# Mutating a minibinder against glutathione peroxidase

The target, glutathione peroxidase: MSKFYALKAQTKSGADFPFSDLKGKVVIIVNTATKCGLTQSGLSGLEELYKKYHADGLEIIGFPCNQFLNQNPETDEEGENFCKLNYGVTFPFMKKCEVNGPNTHPVFDYLKNEKPGIFGLTRIKWNFTKFLIDKEGNVVERYSPSTNPAKLEPKIKELLKA

The starting binder, a 74-residue miniprotein: GLSDEEKHYIYAGRMLQYAYEQVERVGREMGATRVNEKIVNEMILELLEMPAKRAPRKDVLRTMDRHLRRLRAQ

Computed backbone of the complex, before any changes:
């Protein structure tokens, strides 16, 4: 069993969300922001994938992060409401977290070490870095902030058929 | 147009993108498969503080150059 399924995160209310609940699903994990130039394309593109593939086993989990120039200053409730109202987002968000530094969330610590960037760099570079996880909990790909979510679609389809 | 805050964020994002492009260029020039992540992290953390301080462009470029030289010497 993949160590991915031993992870957990907390919802905005503080309730545990164990990643064992993700077994058998294709999963996208993404650090998000509300005030970034990538917010519209990032959130809308992810929501389009979610609507299209959620019933087929795709899960998308957003992790709000304020580490990139304070582009997510809202409380978790305010930020989630903003995303729902402005972009129609229906996929779940976890409690705001850090993705770099000594207080890196265990989920991101695991993911970035499983799939480093170019030249072995693990550091999350900016808002909207995406990790794709297959149905066995393997981290199969890391996508840069500038990668439009639509470009993930061929790989998502492949993994859902596996 | 753009507010001072919006201009600040655009500048900071472009600065960081350029910094990562320079790390990649140096890695390629060195023929490296890996670069020293500690040096890259130190550079990025220092650069992230500079937009809030309104640091002159010359100081930003000097900071990048200092760390890129360290990276080449790894």

The site lay almost entirely in target loops: Cys36 and Gly37 beside the helical Leu38, a patch from Gln67 to Gln71, and a stretch from Ile118 to Asn127 that mixes hydrophobic and basic side chains. All structures, and all effects on binding, were computed rather than measured. Each step mutated the incumbent, the best design so far, and was compared with it.

Step 1. In the binder's first helix, alanine 12 was changed to phenylalanine and glycine 27 to leucine. Neither had assignable contacts, since the starting design could not be placed reliably on the target. Relative to that design, predicted binding deteriorated. The variant's placement was also uncertain, so contacts offered no explanation, and both mutations were dropped.

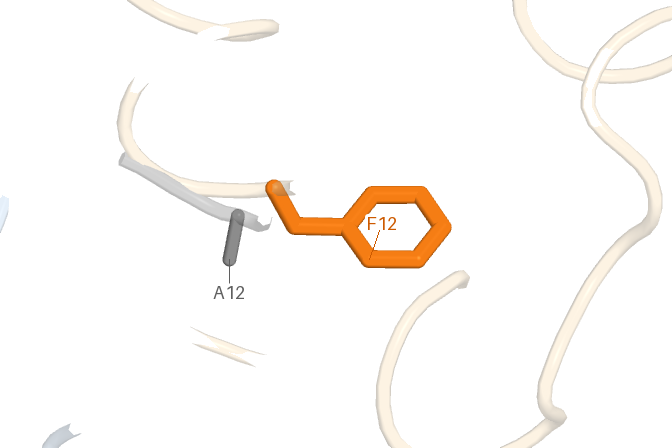
Alanine 12 to phenylalanine, with the old binder laid onto the new pose and no target residue near enough to draw; close-ups show old side chains gray, new ones orange and target residues blue. Only one of the repeated predictions is pictured each time, with dashes for its possible hydrogen bonds; the description keeps to bonds found in a majority of the models.

Step 2. Valine 35, in the loop between the binder's first two helices and likewise without assignable contacts, was changed to leucine. With this mutation built in, the target was predicted to find the binder a far tighter partner, and the variant became the incumbent. A defined complex emerged, in which Leu35 lay against target Phe119 and Leu121 and shared a main-chain hydrogen bond with Phe119. Leucine's longer reach probably suited this hydrophobic pair.

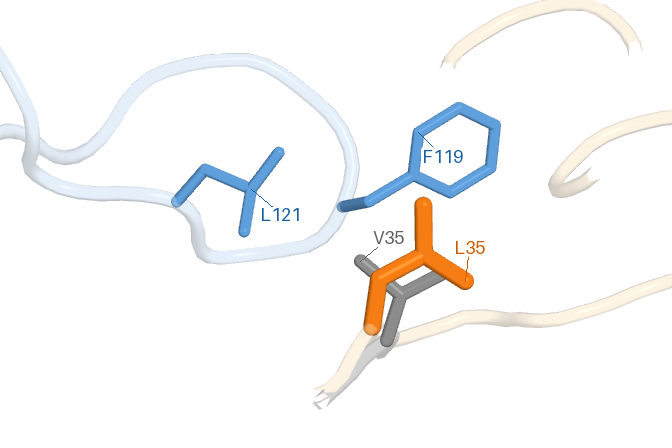
Valine 35 to leucine, with target Phe119 and Leu121.

Step 3. Leucine 16 was changed to phenylalanine and glutamate 37 to tyrosine. Leu16, in the first helix, had rested on target Trp126. Glu37, in the second, had touched target Leu121 and Thr122, hydrogen bonding to Thr122 and to the backbone of Thr122 and Arg123. In this variant, the binder's modelled hold was far weaker, and the incumbent stayed. No dependable binding mode remained. Losing the carboxylate's hydrogen bonds was a plausible cause, though the phenylalanine may have contributed.

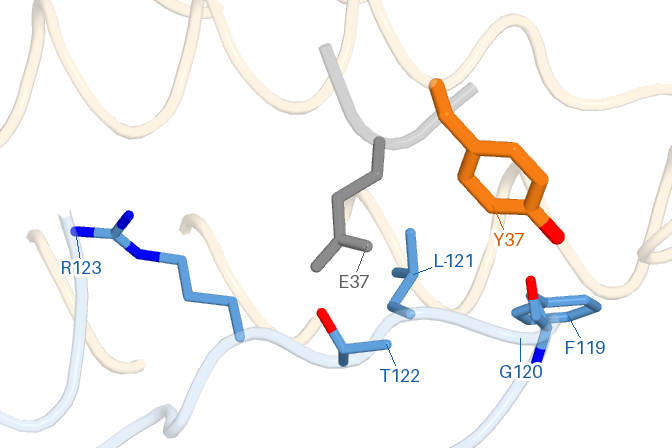
Glutamate 37 to tyrosine, laid onto the earlier pose, with target Phe119 through Arg123.

Step 4. Glycine 13, a first-helix residue that only grazed target Leu69 and Trp126, was changed to histidine. Tighter binding was computed, and the mutation was carried forward. His13 settled against Trp126. Its ring probably covered surface that glycine had left bare, and replacing a flexible glycine may also have steadied the helix.

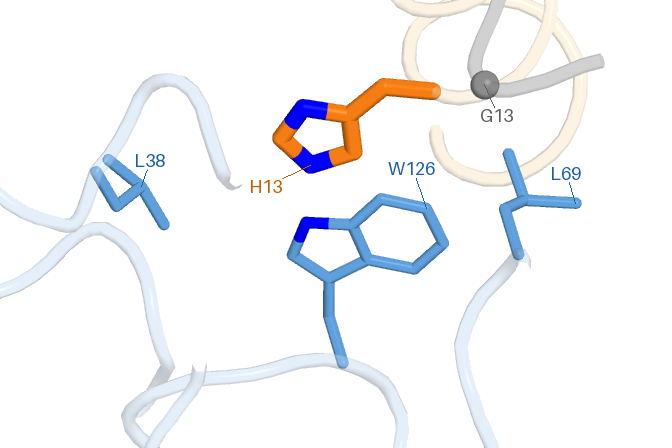
Glycine 13 to histidine, with target Leu38, Leu69 and Trp126.

Step 5. Histidine 13, which lay on target Trp126, was changed to phenylalanine, and glycine 27, which brushed target Phe119, to isoleucine. Relative to the incumbent, predicted binding deteriorated sharply, and neither was kept. The variant could not be positioned with confidence. Position 13 may have needed a smaller, more polar ring, or position 27 may have lacked room, but the pairing left this unresolved.

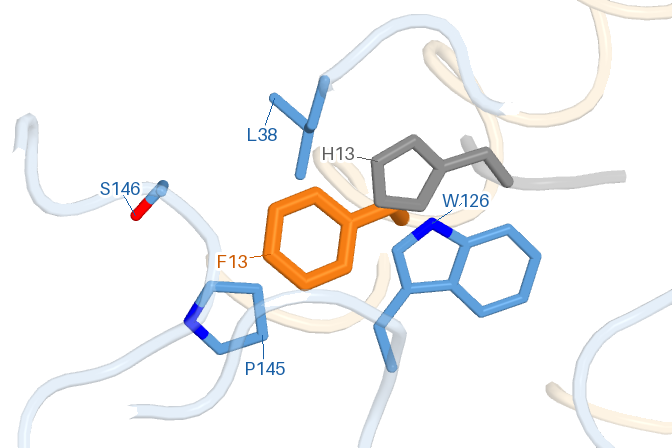
Histidine 13 to phenylalanine, with target Leu38, Trp126, Pro145 and Ser146.

Step 6. Valine 23 in the first helix was changed to tyrosine, and isoleucine 44 in the second to tryptophan. Val23 had scarcely reached target Leu121, while Ile44 had leaned on target Arg123. With both introduced, the target was expected to find the binder a far looser partner, so the incumbent stood. Yet Tyr23 now met Leu121, Trp44 met Arg123 and Trp126, and binder Leu16 reached target Leu69. These contacts did not explain the loss, a reminder that touching more of a target need not mean fitting it better.

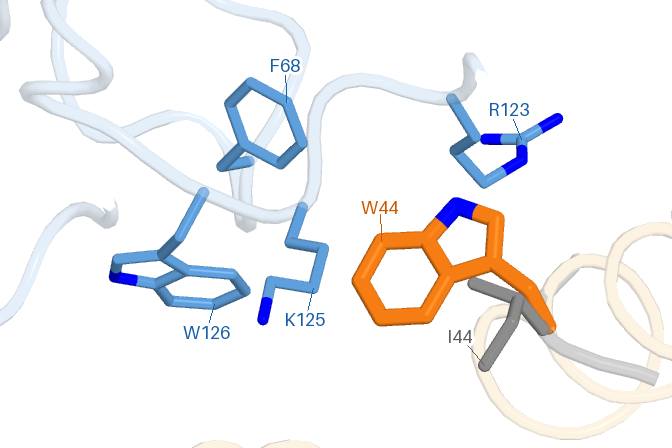
Isoleucine 44 to tryptophan, with target Phe68, Arg123, Lys125 and Trp126.

Step 7. Tyrosine 20, lying against target Lys125 from the first helix, was changed to histidine. In this variant, the binder's predicted hold was weaker, and tyrosine stayed. His20 still met Lys125, but binder Glu24 lost its contact with target Phe119. A smaller, more polar ring probably made a poorer surface for the lysine's hydrocarbon stem.

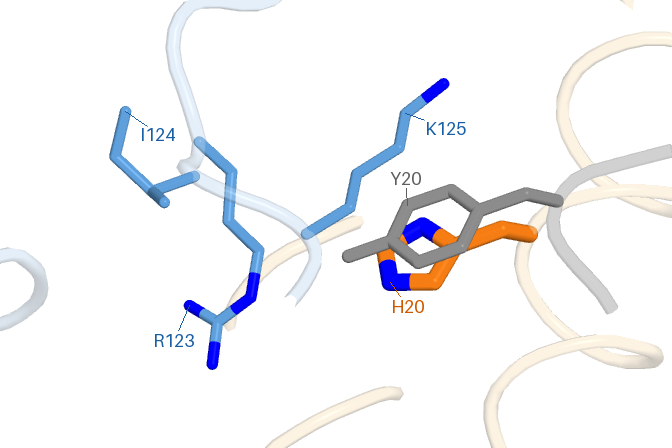
Tyrosine 20 to histidine, with target Arg123, Ile124 and Lys125.

Step 8. Glutamate 24 was changed to valine and glutamate 37 to tryptophan. From the first helix, Glu24 had touched target Ile118 and Phe119 and formed a salt bridge with Lys125, while Glu37 had hydrogen bonded to target Thr122 and Arg123. Much weaker binding was computed, and the pair was discarded. The complex lost its defined arrangement, plausibly because two acids facing a basic loop had gone. Their separate contributions were unknown.

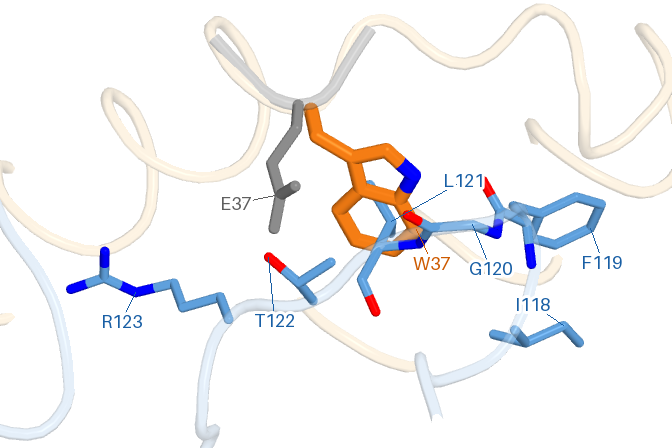
Glutamate 37 to tryptophan, laid onto the earlier pose, with target Ile118 through Arg123.

Step 9. Leucine 35, the binder loop residue seated on target Phe119 and Leu121, was changed to arginine. Against the incumbent, predicted binding deteriorated greatly, and leucine remained. No reliable placement was found. A charged group was probably ill suited to those two nonpolar side chains.

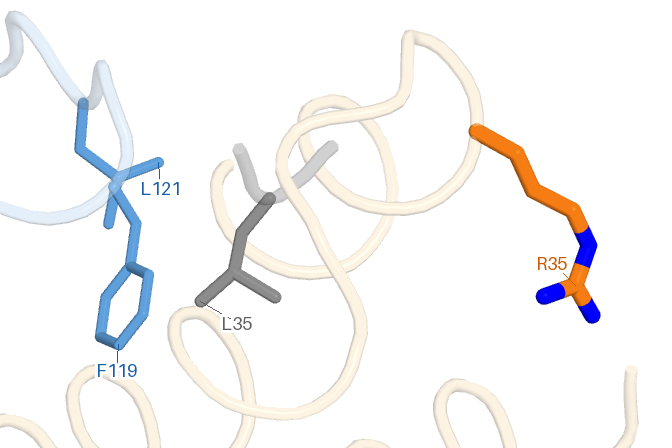
Leucine 35 to arginine, laid onto the earlier pose, with target Phe119 and Leu121.

Step 10. Leucine 35 was changed back to valine at the same hydrophobic patch. With valine restored, the target was predicted to find the binder a looser partner, and the reversion was dropped. Val35 kept the main-chain hydrogen bond and touched both target Phe119 and Leu121, while binder Tyr9 gained a contact with target Gln71. With no contact lost, the shorter side chain presumably just filled the patch less well.

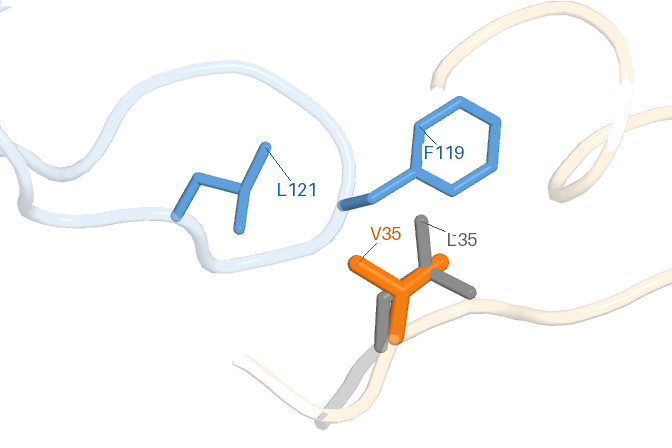
Leucine 35 to valine, with target Phe119 and Leu121.

Step 11. Leucine 35, still against target Phe119 and Leu121, was changed to tyrosine. In this variant, the binder's computed hold was far weaker, and the incumbent was retained. Its position on the target became uncertain. Taken with valine and arginine, this suggested a patch selective for size and shape as well as hydrophobicity.

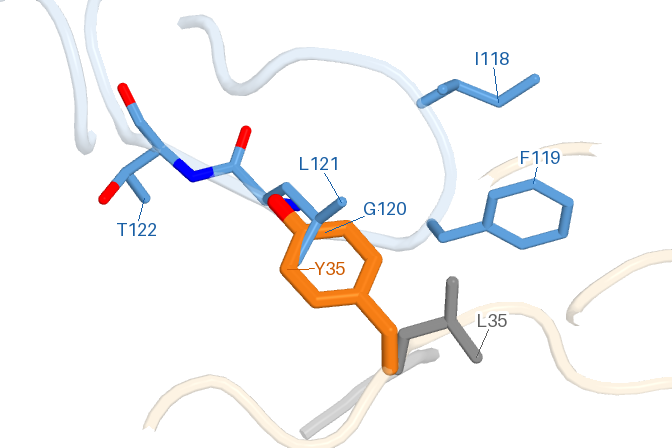
Leucine 35 to tyrosine, laid onto the earlier pose, with target Ile118 through Thr122.

Step 12. Leucine 16, resting on target Trp126, was changed to isoleucine, and leucine 45, which skimmed target Arg123 from the second helix, to aspartate. The computation gave tighter binding, and both entered the incumbent. Ile16 stayed on Trp126, and Asp45 formed a salt bridge with Arg123. Binder Tyr20 also gained a hydrogen bond to Arg123, and binder Leu48 reached target Leu69 and Trp126. The new charge pair was a likely contributor, although neither mutation was tested alone.

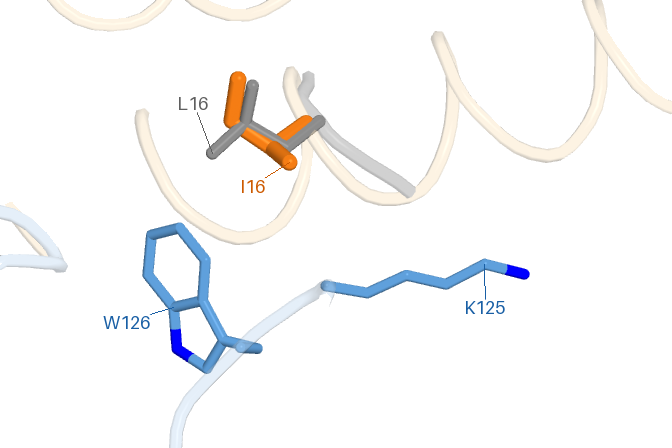
Leucine 16 to isoleucine, with target Lys125 and Trp126.

Step 13. In the second helix, isoleucine 44, which leaned on target Arg123, was changed to methionine, and proline 51, which grazed target Leu69, to leucine. Relative to the incumbent, predicted binding improved, and both were kept. Each new residue made the same contact as its predecessor, and binder Leu48 lost Leu69, so contacts did not account for the gain. Removing proline may have regularized the helix, or flexible methionine may have fitted the arginine better.

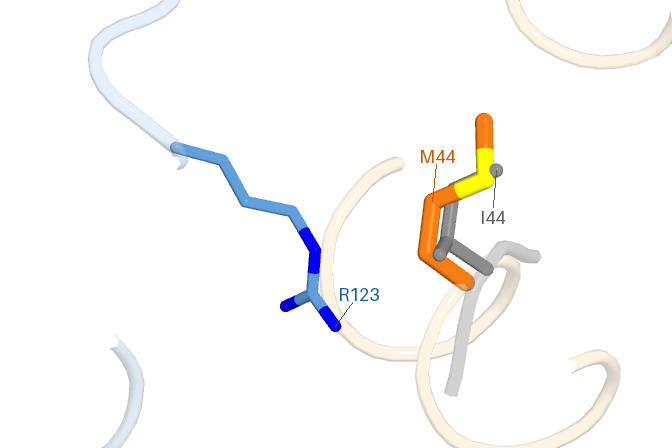
Isoleucine 44 to methionine, with target Arg123.

Step 14. Tyrosine 20, now hydrogen bonded to target Arg123 as well as lying on Lys125, was changed to phenylalanine. The target was expected to find this binder an essentially unchanged partner, so tyrosine stayed. Phe20 lost the hydrogen bond but lay against both residues. Together with the histidine result, this implied that the six-membered ring mattered more than the hydroxyl.

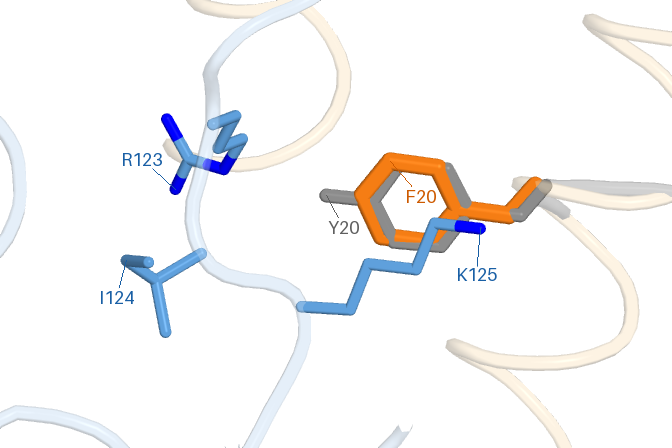
Tyrosine 20 to phenylalanine, with target Arg123, Ile124 and Lys125.

Step 15. Histidine 8, a first-helix residue in marginal contact with target Leu69, was changed to asparagine. In this variant, the binder's predicted hold was about the same, and the incumbent stood. Asn8 made no persistent contact, suggesting that this edge position contributed little.

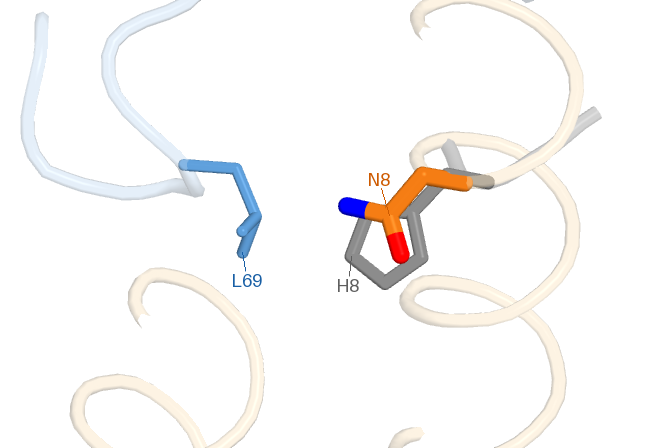
Histidine 8 to asparagine, with target Leu69.

Step 16. Isoleucine 16, on target Trp126, was changed to serine, and glycine 27, just within reach of target Phe119, to tryptophan. Far weaker binding was computed, and both were rejected. Ser16 still met Trp126, Trp27 pressed on Phe119, and binder Leu48 gained target Phe68. However, binder Glu24 lost target Ile118 and its salt bridge to Lys125, and binder Leu35 lost its main-chain bond to Phe119. The tryptophan may have displaced that target loop, while serine may have covered Trp126 poorly.

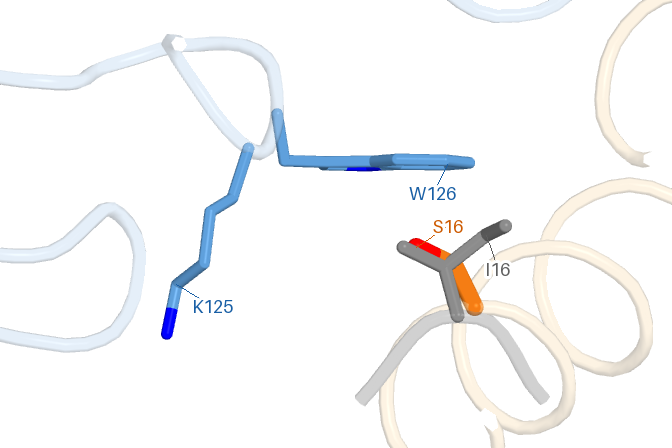
Isoleucine 16 to serine, with target Lys125 and Trp126.

Step 17. Arginine 28, which brushed target Phe119 from the first helix, was changed to asparagine. Relative to the incumbent, predicted binding persisted about unchanged, and arginine remained. Asn28 touched Phe119 just as lightly, so neither length nor charge seemed important there.

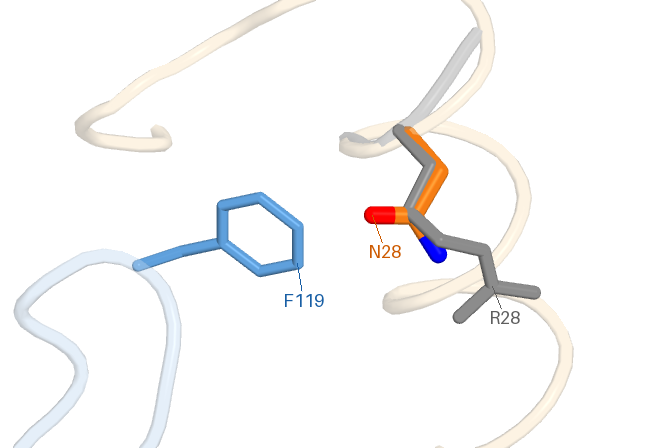
Arginine 28 to asparagine, with target Phe119.

The best design was the incumbent from step 13, which had a confidently modelled interface and was predicted to bind far better than the start. It carried glycine 13 to histidine, leucine 16 to isoleucine, valine 35 to leucine, isoleucine 44 to methionine, leucine 45 to aspartate and proline 51 to leucine.

Its sequence: GLSDEEKHYIYAHRMIQYAYEQVERVGREMGATRLNEKIVNEMMDELLEMLAKRAPRKDVLRTMDRHLRRLRAQ

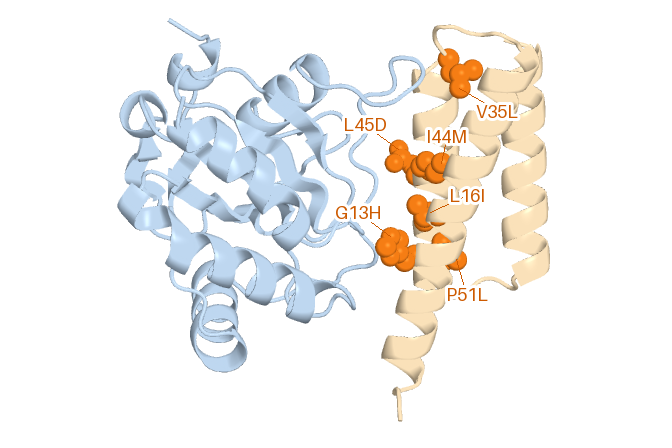
The whole final complex, with the target pale blue, the binder pale orange and side chains that differ from the start as orange spheres.

The predictions favored a binder that gripped the target's loop from Ile118 to Asn127 along its length. At the Phe119 and Leu121 end, they preferred leucine at binder position 35 over valine, tyrosine or arginine, with binder Val40 also lying on Leu121. At the other end, binder Tyr9, His13, Ile16 and Leu48 surrounded target Trp126 with rings and aliphatic side chains. Tyr9 also hydrogen bonded to target Trp126 and Asn127, though it was never varied.

In between, the favored design offered polar partners: Glu24 for target Lys125, Glu37 for target Thr122 and the adjoining backbone, and Asn41 and Asp45 for target Arg123. Tyrosine or phenylalanine at binder position 20 lay against this basic stretch, as did Met44, which was favored together with Leu51. Binder positions 8 and 28 tolerated asparagine.

The predictions disfavored histidine at binder position 20 and every variant that replaced Glu37 with an aromatic residue, enlarged Gly27, or put large rings at 23 and 44. Those last three warnings came from paired mutations, so they called for caution without fixing blame on one residue. Overall, matched shape and charge fared better in the models than added bulk.